User: How does this antibody Fv sit on formate dehydrogenase from an unclassified Porticoccaceae bacterium?

Target sequence: MSESKLQRLVDMINQIALNMSANGGEQMVADQVAQHLEKFWAPPMKALITQQPLGVDIGLTPIAQIAVQSLLKIQQAKLD

Starting design: VH: QVQLQESGPGLVAPSQSLSITCTVSGFSLTSYAVNWVRQPPGKGLEWLGMITWDGDTMYNSALKSRLSISKDNSKSQVFLKMNSLHTDDTARYYCARQPIDEFDYWGQGTTLTVSS VL: DIVLTQSPASLSASVGETVTITCRASGNLINIIAWYQQKQGKSPQLLVYYADELADGVPSRFSGSGSGTQYSLKINSLQPDDFGSYYCQHHFLGLTTFGGGTKLEIK

Structure prediction before any mutation:
Amino acid sequence: MSESKLQRLVDMINQIALNMSANGGEQMVADQVAQHLEKFWAPPMKALITQQPLGVDIGLTPIAQIAVQSLLKIQQAKLD
Amino acid sequence: QVQLQESGPGLVAPSQSLSITCTVSGFSLTSYAVNWVRQPPGKGLEWLGMITWDGDTMYNSALKSRLSISKDNSKSQVFLKMNSLHTDDTARYYCARQPIDEFDYWGQGTTLTVSS
Amino acid sequence: DIVLTQSPASLSASVGETVTITCRASGNLINIIAWYQQKQGKSPQLLVYYADELADGVPSRFSGSGSGTQYSLKINSLQPDDFGSYYCQHHFLGLTTFGGGTKLEIK
Repeated sequence: MSESKLQRLVDMINQIALNMSANGGEQMVADQVAQHLEKFWAPPMKALITQQPLGVDIGLTPIAQIAVQSLLKIQQAKLD
Repeated sequence: QVQLQESGPGLVAPSQSLSITCTVSGFSLTSYAVNWVRQPPGKGLEWLGMITWDGDTMYNSALKSRLSISKDNSKSQVFLKMNSLHTDDTARYYCARQPIDEFDYWGQGTTLTVSS
Repeated sequence: DIVLTQSPASLSASVGETVTITCRASGNLINIIAWYQQKQGKSPQLLVYYADELADGVPSRFSGSGSGTQYSLKINSLQPDDFGSYYCQHHFLGLTTFGGGTKLEIK
């Protein structure tokens, strides 16, 4: 189900970001997470995360939110 | 439903080149990455490389100089080419779909024998 | 490059027993690890991804666990159909590696 799939993806992003927090600064970790997601995750999977309505809290931790913001910047730069 | 099927030459002489085709159905190559994996007889799995949904490629560093992966999205085909074959390249060759970081669907594989 | 070391390389167990297969990594996998079952003469099949998420249709007697550099696949109440080889796999930034495999013989 799409609700269950969204929750699993959010949990995965939160855990990836948490587990990488020891690798360096928060922004560097967030950028590494975003690179991975953009390049290697299927577009339908990323869209579940990036196309949520404004103001909806899907449960991303603060560092994971930074990672999704970095992902959106990467995607926007490819459109430019 | 989702299927992947490999086809190749079966038997090739050393120093020749290999070309294997992975034909997919039930999903678009513009939406999923595809990976190539081989397995020598009686041995484990060895990752060869991948092609992303948007067409970028990555390769096993030990084999990179001999490998080329490409695709034709409109024909739903992914291609593996390998040059300068050795008898060590004898294996079953698989293609597999990657939705996240794991490989959720695999083809049946096709056997390549490299023999004089 | 990440190296995955599986242990044991082979094991035998009886139907109804519980077994654990381990995968050790040369670096932090950040839970990006999958487990595959390969029966003799067949293609690998996904069992577990992201360390502990069961793939669709996989019986709940399979479970994954671990963090950092050490991960495990546990099979409760072994069935005759569980024999075969098991592989762990990691992917990050386009690079994939497999463990060496574990052959499970049921006897």

Reply: All structures and binding changes here are computed, not measured. Numbering is sequential along each chain; H: marks the heavy chain, L: the light, and target residues have no prefix.

The heavy chain covers Lys39 through Met45, with H:Ile100 in CDR-H3 reaching a hydrophobic patch formed by Leu9, Met12, Trp41 and Met45. The light chain lies along the helix from Arg8 to Met20 and also meets His36 and Phe40.

User: What about H:serine 31 to tyrosine, H:aspartate 101 to leucine and L:asparagine 31 to serine?

Reply: H:Ser31 touches Pro44, H:Asp101 hydrogen-bonds to His36 and Trp41, and L:Asn31 grazes Gln15 and Asn19. The mutant ranks far lower, with no reliable pose. Leucine cannot make the aspartate's hydrogen bonds, a possible cause among three changes.

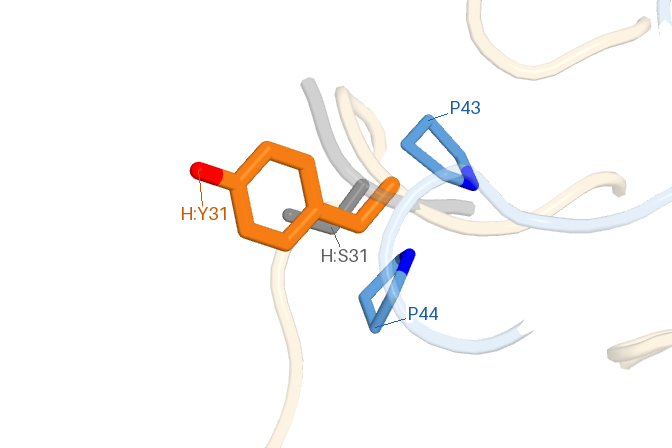
H:serine 31 to tyrosine near Pro43 and Pro44, with the old side chain gray, the new one orange and target residues blue. Dashes in these pictures mark polar contacts in a single prediction; the discussion ignores those that don't recur across predictions.

User: H:serine 31 to asparagine, H:aspartate 56 to threonine and H:isoleucine 100 to phenylalanine?

Reply: These contact Pro44, Lys39 and the hydrophobic patch, respectively. The ranking is essentially unchanged. H:Asn31 and H:Phe100 keep the same partners, while H:Thr56 trades a salt bridge to Lys39 for a hydrogen bond.

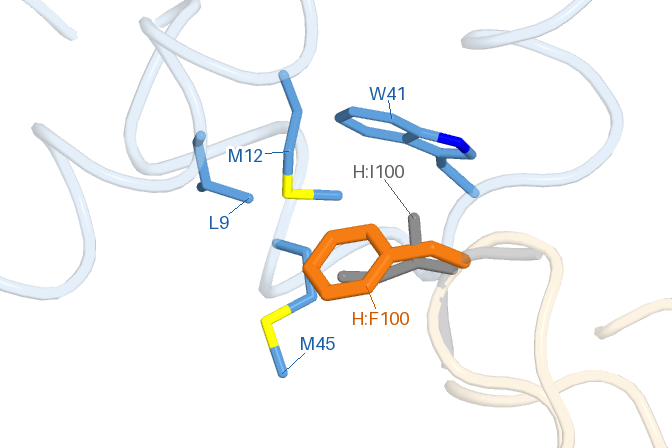
H:isoleucine 100 to phenylalanine among Leu9, Met12, Trp41 and Met45.

User: And H:isoleucine 100 to phenylalanine alone?

Reply: Isoleucine rests against all four patch residues. The calculation favors this mutant, which becomes the baseline. Phenylalanine touches the same four, perhaps filling the space better. The previous mutant's other two changes apparently offset that gain.

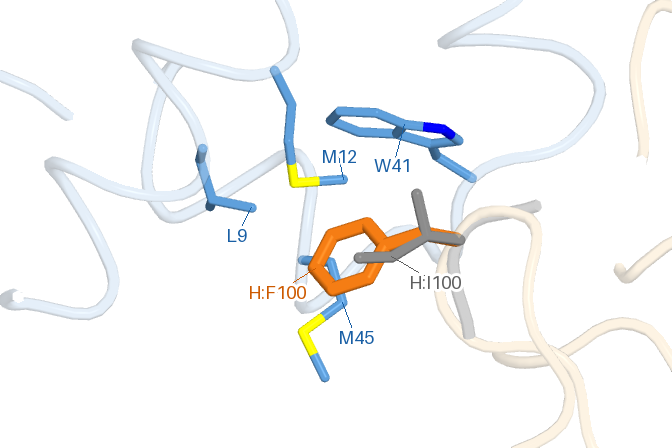
H:isoleucine 100 to phenylalanine beside Leu9, Met12, Trp41 and Met45.

User: H:proline 99 to tyrosine, H:phenylalanine 100 to methionine and L:aspartate 52 to valine?

Reply: H:Pro99 makes a backbone hydrogen bond with Ala42, H:Phe100 occupies the patch, and L:Asp52 has no lasting contact. Together they are expected to enhance affinity, and all three enter the baseline.

H:Tyr99 keeps the bond and adds packing against Ala42 and Met45. H:Met100 holds the patch except Leu9, and L:Val52 stays off the target. Nearby, H:Ser31 shifts to Pro43, which H:Tyr32 now touches too. The tyrosine's added packing may help, but no single mutation can be credited.

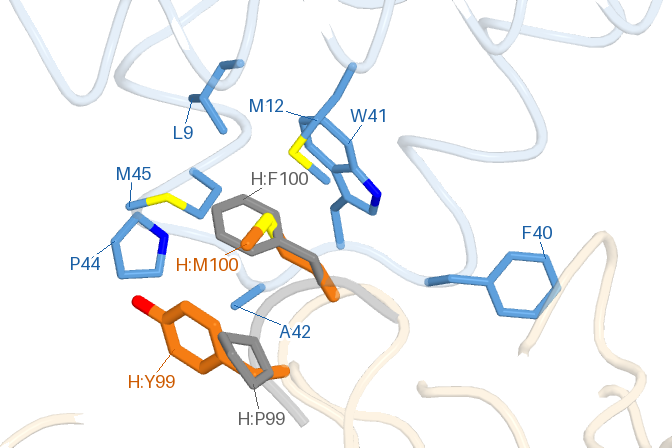
H:proline 99 to tyrosine and H:phenylalanine 100 to methionine near Met12, Trp41, Ala42 and Met45.

User: L:glycine 94 to aspartate?

Reply: This CDR-L3 glycine just brushes Phe40. The mutant ranks lower. Aspartate finds no stable partner, and H:Asp54 loses packing against Lys39, so a side chain here may disturb neighboring loops.

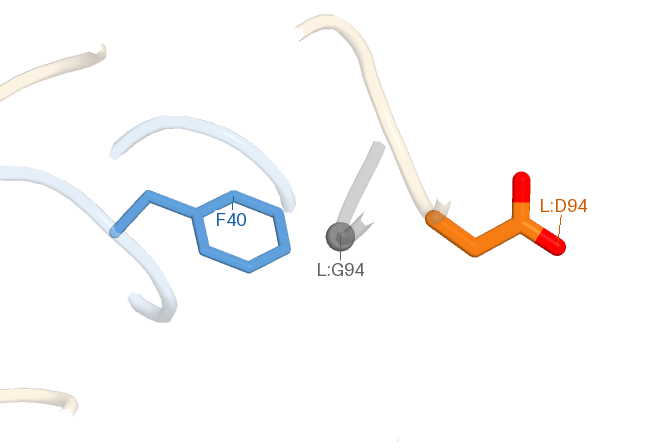
L:glycine 94 to aspartate near Phe40.

User: H:aspartate 56 to histidine?

Reply: The aspartate forms a salt bridge with Lys39. Predicted affinity drops. Histidine makes no lasting contact, and losing the charge pair is the likely cost.

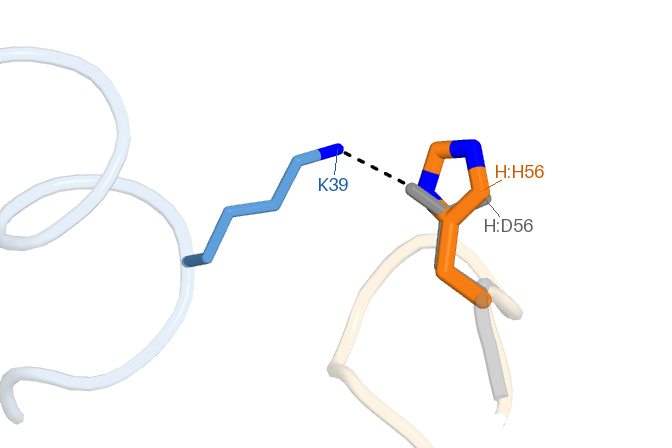
H:aspartate 56 to histidine near Lys39.

User: H:threonine 52 to asparagine?

Reply: Threonine lies against Lys39 and Phe40. The calculation disfavors the change. Asparagine hydrogen-bonds to the Lys39 backbone, as H:Trp53 now does, but this apparently cannot replace threonine's nonpolar packing.

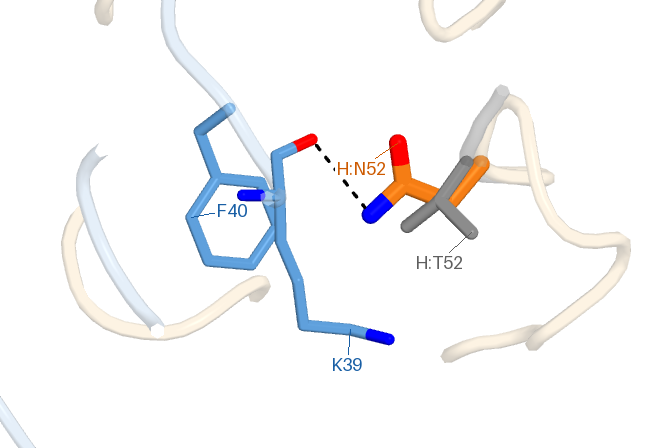
H:threonine 52 to asparagine beside Lys39 and Phe40.

User: H:serine 31 to threonine, L:isoleucine 32 to lysine and L:tyrosine 49 to arginine?

Reply: H:Ser31 touches Pro43, L:Ile32 packs against Ile16, and L:Tyr49 skims Arg8. This mutant ranks much lower. H:Thr31 keeps its contact, L:Lys32 only grazes Ile16 and His36, and L:Arg49 nears the similarly charged Lys5. H:Asp101 also loses its bond to His36. Poorer hydrophobic packing and repulsion are both plausible causes.

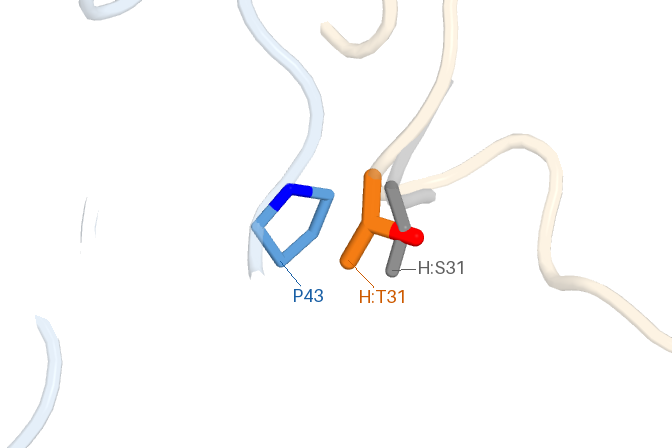
H:serine 31 to threonine beside Pro43.

User: L:glycine 94 to threonine?

Reply: Again the glycine has only a glancing contact with Phe40. The mutation is expected to reduce affinity. Like aspartate, threonine makes no lasting contact and H:Asp54 loses packing, suggesting that the loop needs glycine's small size or flexibility.

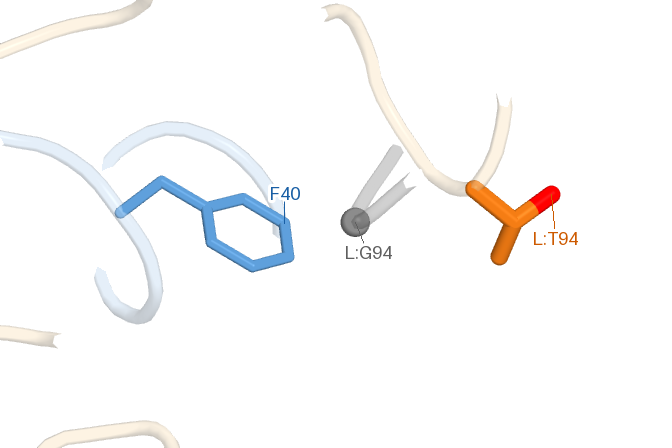
L:glycine 94 to threonine near Phe40.

User: H:tyrosine 32 to serine?

Reply: The ring covers Ala42 and Pro43. The calculation strongly disfavors this mutant. Serine loses both contacts, probably because it is too short.

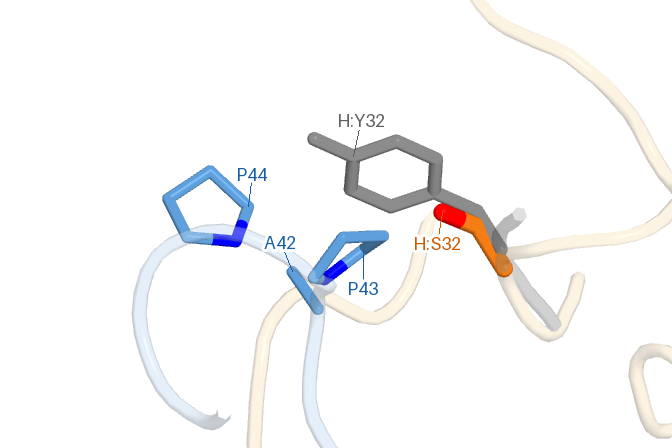
H:tyrosine 32 to serine near Ala42, Pro43 and Pro44.

User: H:methionine 100 to isoleucine?

Reply: Methionine contacts Met12, Trp41 and Met45. Restoring the original residue ranks far lower. Isoleucine keeps Trp41 and Met45 but misses Met12. It did reach Met12 in the starting design, so its short, branched shape may fit poorly beside H:Tyr99.

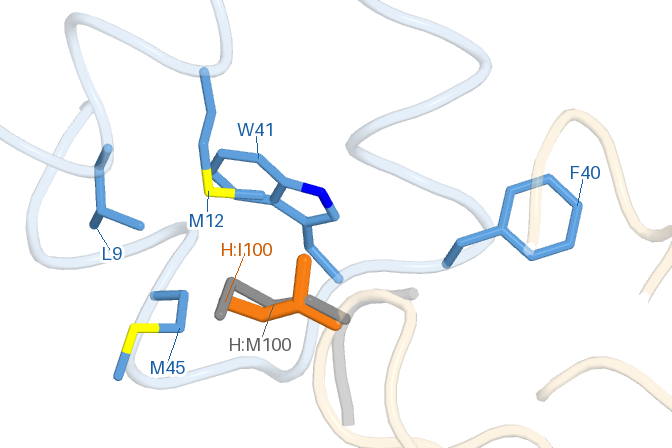
H:methionine 100 to isoleucine among Leu9, Met12, Trp41 and Met45.

User: L:tyrosine 49 to arginine by itself?

Reply: This framework tyrosine hardly reaches Arg8. The mutant ranks about level with the baseline, which stays. Arginine makes no lasting contact. The earlier triple mutant's drop therefore probably involves its other changes, with L:Lys32 the likelier suspect.

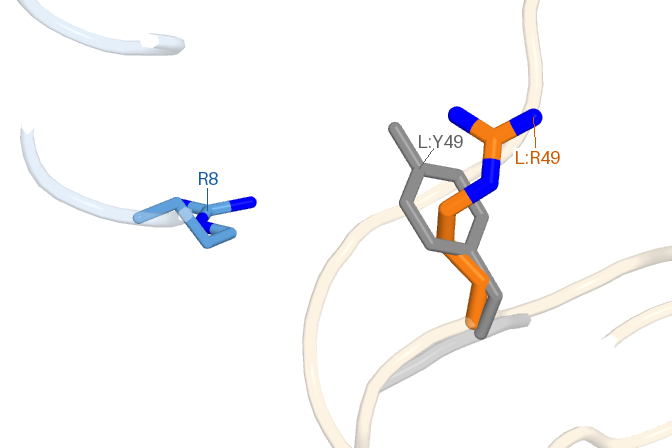
L:tyrosine 49 to arginine near Arg8.

User: H:tyrosine 32 to valine?

Reply: Tyrosine again starts against Ala42 and Pro43. A large loss of affinity is expected. Valine only grazes Ala42, and some light-chain packing on Arg8 and Gln15 disappears. Together with the serine result, this suggests that the ring's reach matters and hydrophobicity alone is insufficient.

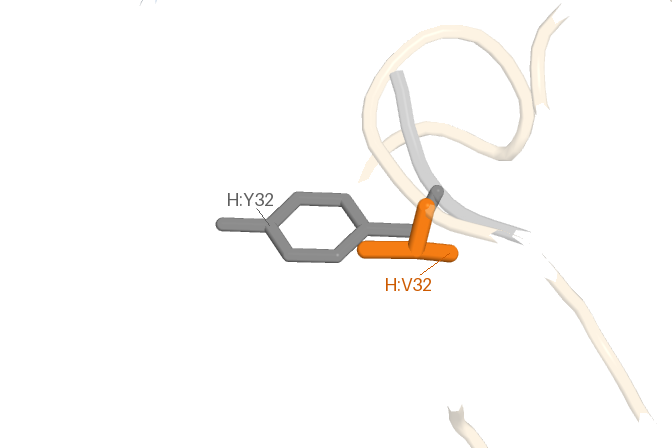
H:tyrosine 32 to valine, with the old binder laid onto the new pose and no target residue close enough to draw.

User: H:aspartate 54 to glutamate, L:phenylalanine 92 to proline and L:glycine 94 to lysine?

Reply: H:Asp54 now has a salt bridge to Lys39, L:Phe92 contacts Ile16, Met20 and His36, and L:Gly94 borders Phe40. The combination is heavily disfavored, and its pose is uncertain. Removing the ring and the glycine could distort CDR-L3, though the effects cannot be separated.

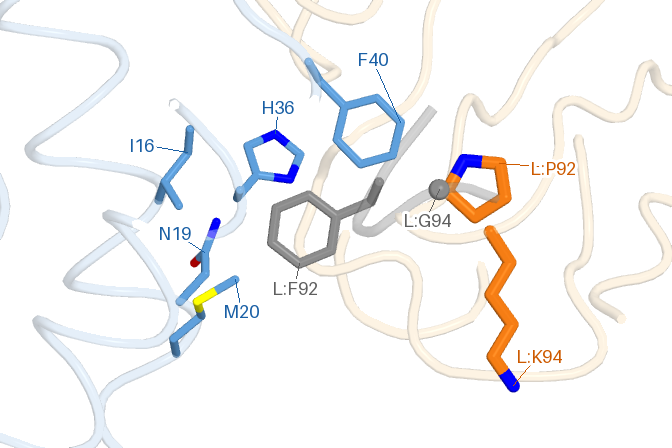
L:phenylalanine 92 to proline and L:glycine 94 to lysine near Ile16, Met20, His36 and Phe40.

User: H:aspartate 54 to serine?

Reply: Aspartate both packs against Lys39 and pairs with its charge. The mutant ranks far lower. Serine maintains neither interaction, suggesting that H:Asp56 alone cannot hold the lysine as well.

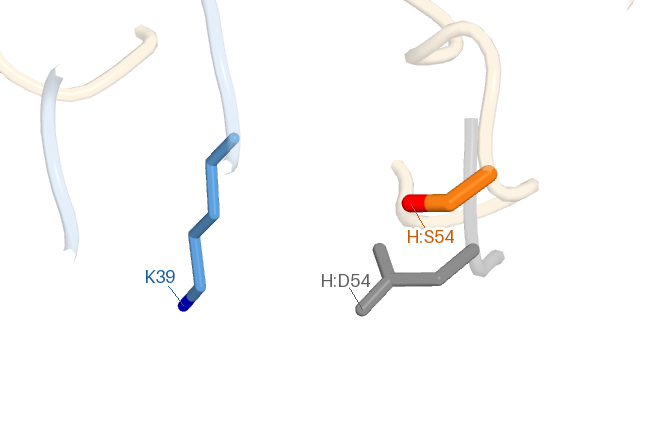
H:aspartate 54 to serine near Lys39.

User: H:serine 31 to aspartate, L:phenylalanine 92 to threonine and L:leucine 93 to glutamate?

Reply: H:Ser31 touches Pro43. Both light-chain residues pack against Met20 and His36, with L:Phe92 also reaching Ile16 and the L:Leu93 backbone bonding to His36. The mutant is expected to reduce affinity. H:Asp31 keeps Pro43 and L:Glu93 hydrogen-bonds to His36, but both light-chain positions lose their packing, the probable cost.

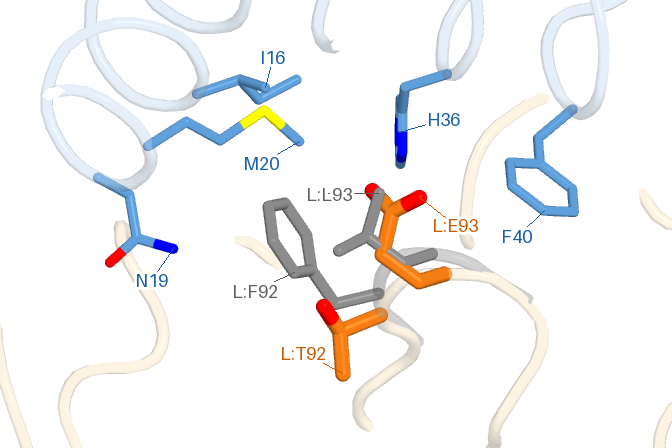
L:phenylalanine 92 to threonine and L:leucine 93 to glutamate near Ile16, Met20 and His36.

User: H:aspartate 56 to threonine, H:methionine 100 to phenylalanine and H:aspartate 101 to leucine?

Reply: These hold Lys39, the hydrophobic patch and His36, respectively. The calculation strongly disfavors the mutant and yields no dependable pose. Both mutants containing H:Leu101 behave this way, which hints at a need for aspartate, although neither isolates it.

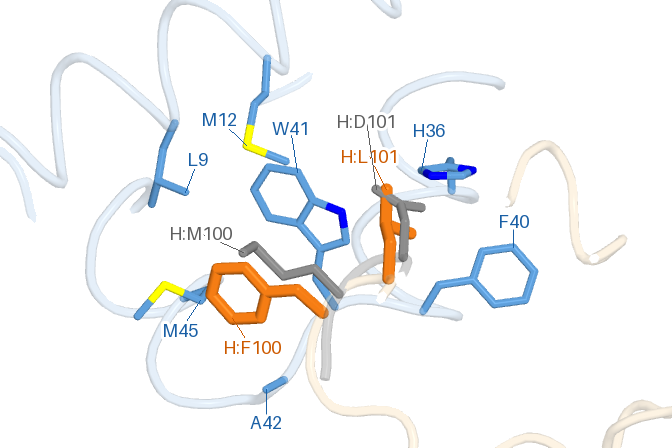
H:methionine 100 to phenylalanine and H:aspartate 101 to leucine, laid onto the baseline pose near Met12, His36, Trp41 and Met45.

User: Which design ranks highest overall?

Reply: The baseline carrying H:Tyr99, H:Met100 and L:Val52. It ranks far above the start, with a confidently predicted interface.

Final design: VH: QVQLQESGPGLVAPSQSLSITCTVSGFSLTSYAVNWVRQPPGKGLEWLGMITWDGDTMYNSALKSRLSISKDNSKSQVFLKMNSLHTDDTARYYCARQYMDEFDYWGQGTTLTVSS VL: DIVLTQSPASLSASVGETVTITCRASGNLINIIAWYQQKQGKSPQLLVYYAVELADGVPSRFSGSGSGTQYSLKINSLQPDDFGSYYCQHHFLGLTTFGGGTKLEIK

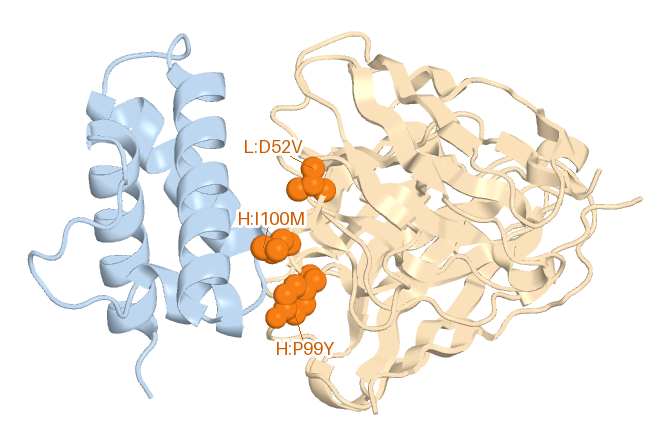
The final complex, with the target pale blue, the binder pale orange and side chains that differ from the start as orange spheres.

User: What does this target want from a binder?

Reply: The predictions favor broad packing around Trp41 through Met45: a large ring at H:32, and methionine rather than isoleucine at H:100, alongside H:Tyr99. They favor aspartates at H:54 and H:56 for Lys39, threonine at H:52 for Lys39 and Phe40, and glycine at L:94.

Combined mutations give weaker support for keeping H:Asp101 against His36, and hydrophobic residues at L:32, L:92 and L:93 over Ile16 and Met20. L:49 tolerates arginine. The changes to avoid are shrinking H:Tyr32, removing the charges around Lys39, adding a side chain at L:94, and trading nonpolar packing for polar groups, even when they gain a hydrogen bond.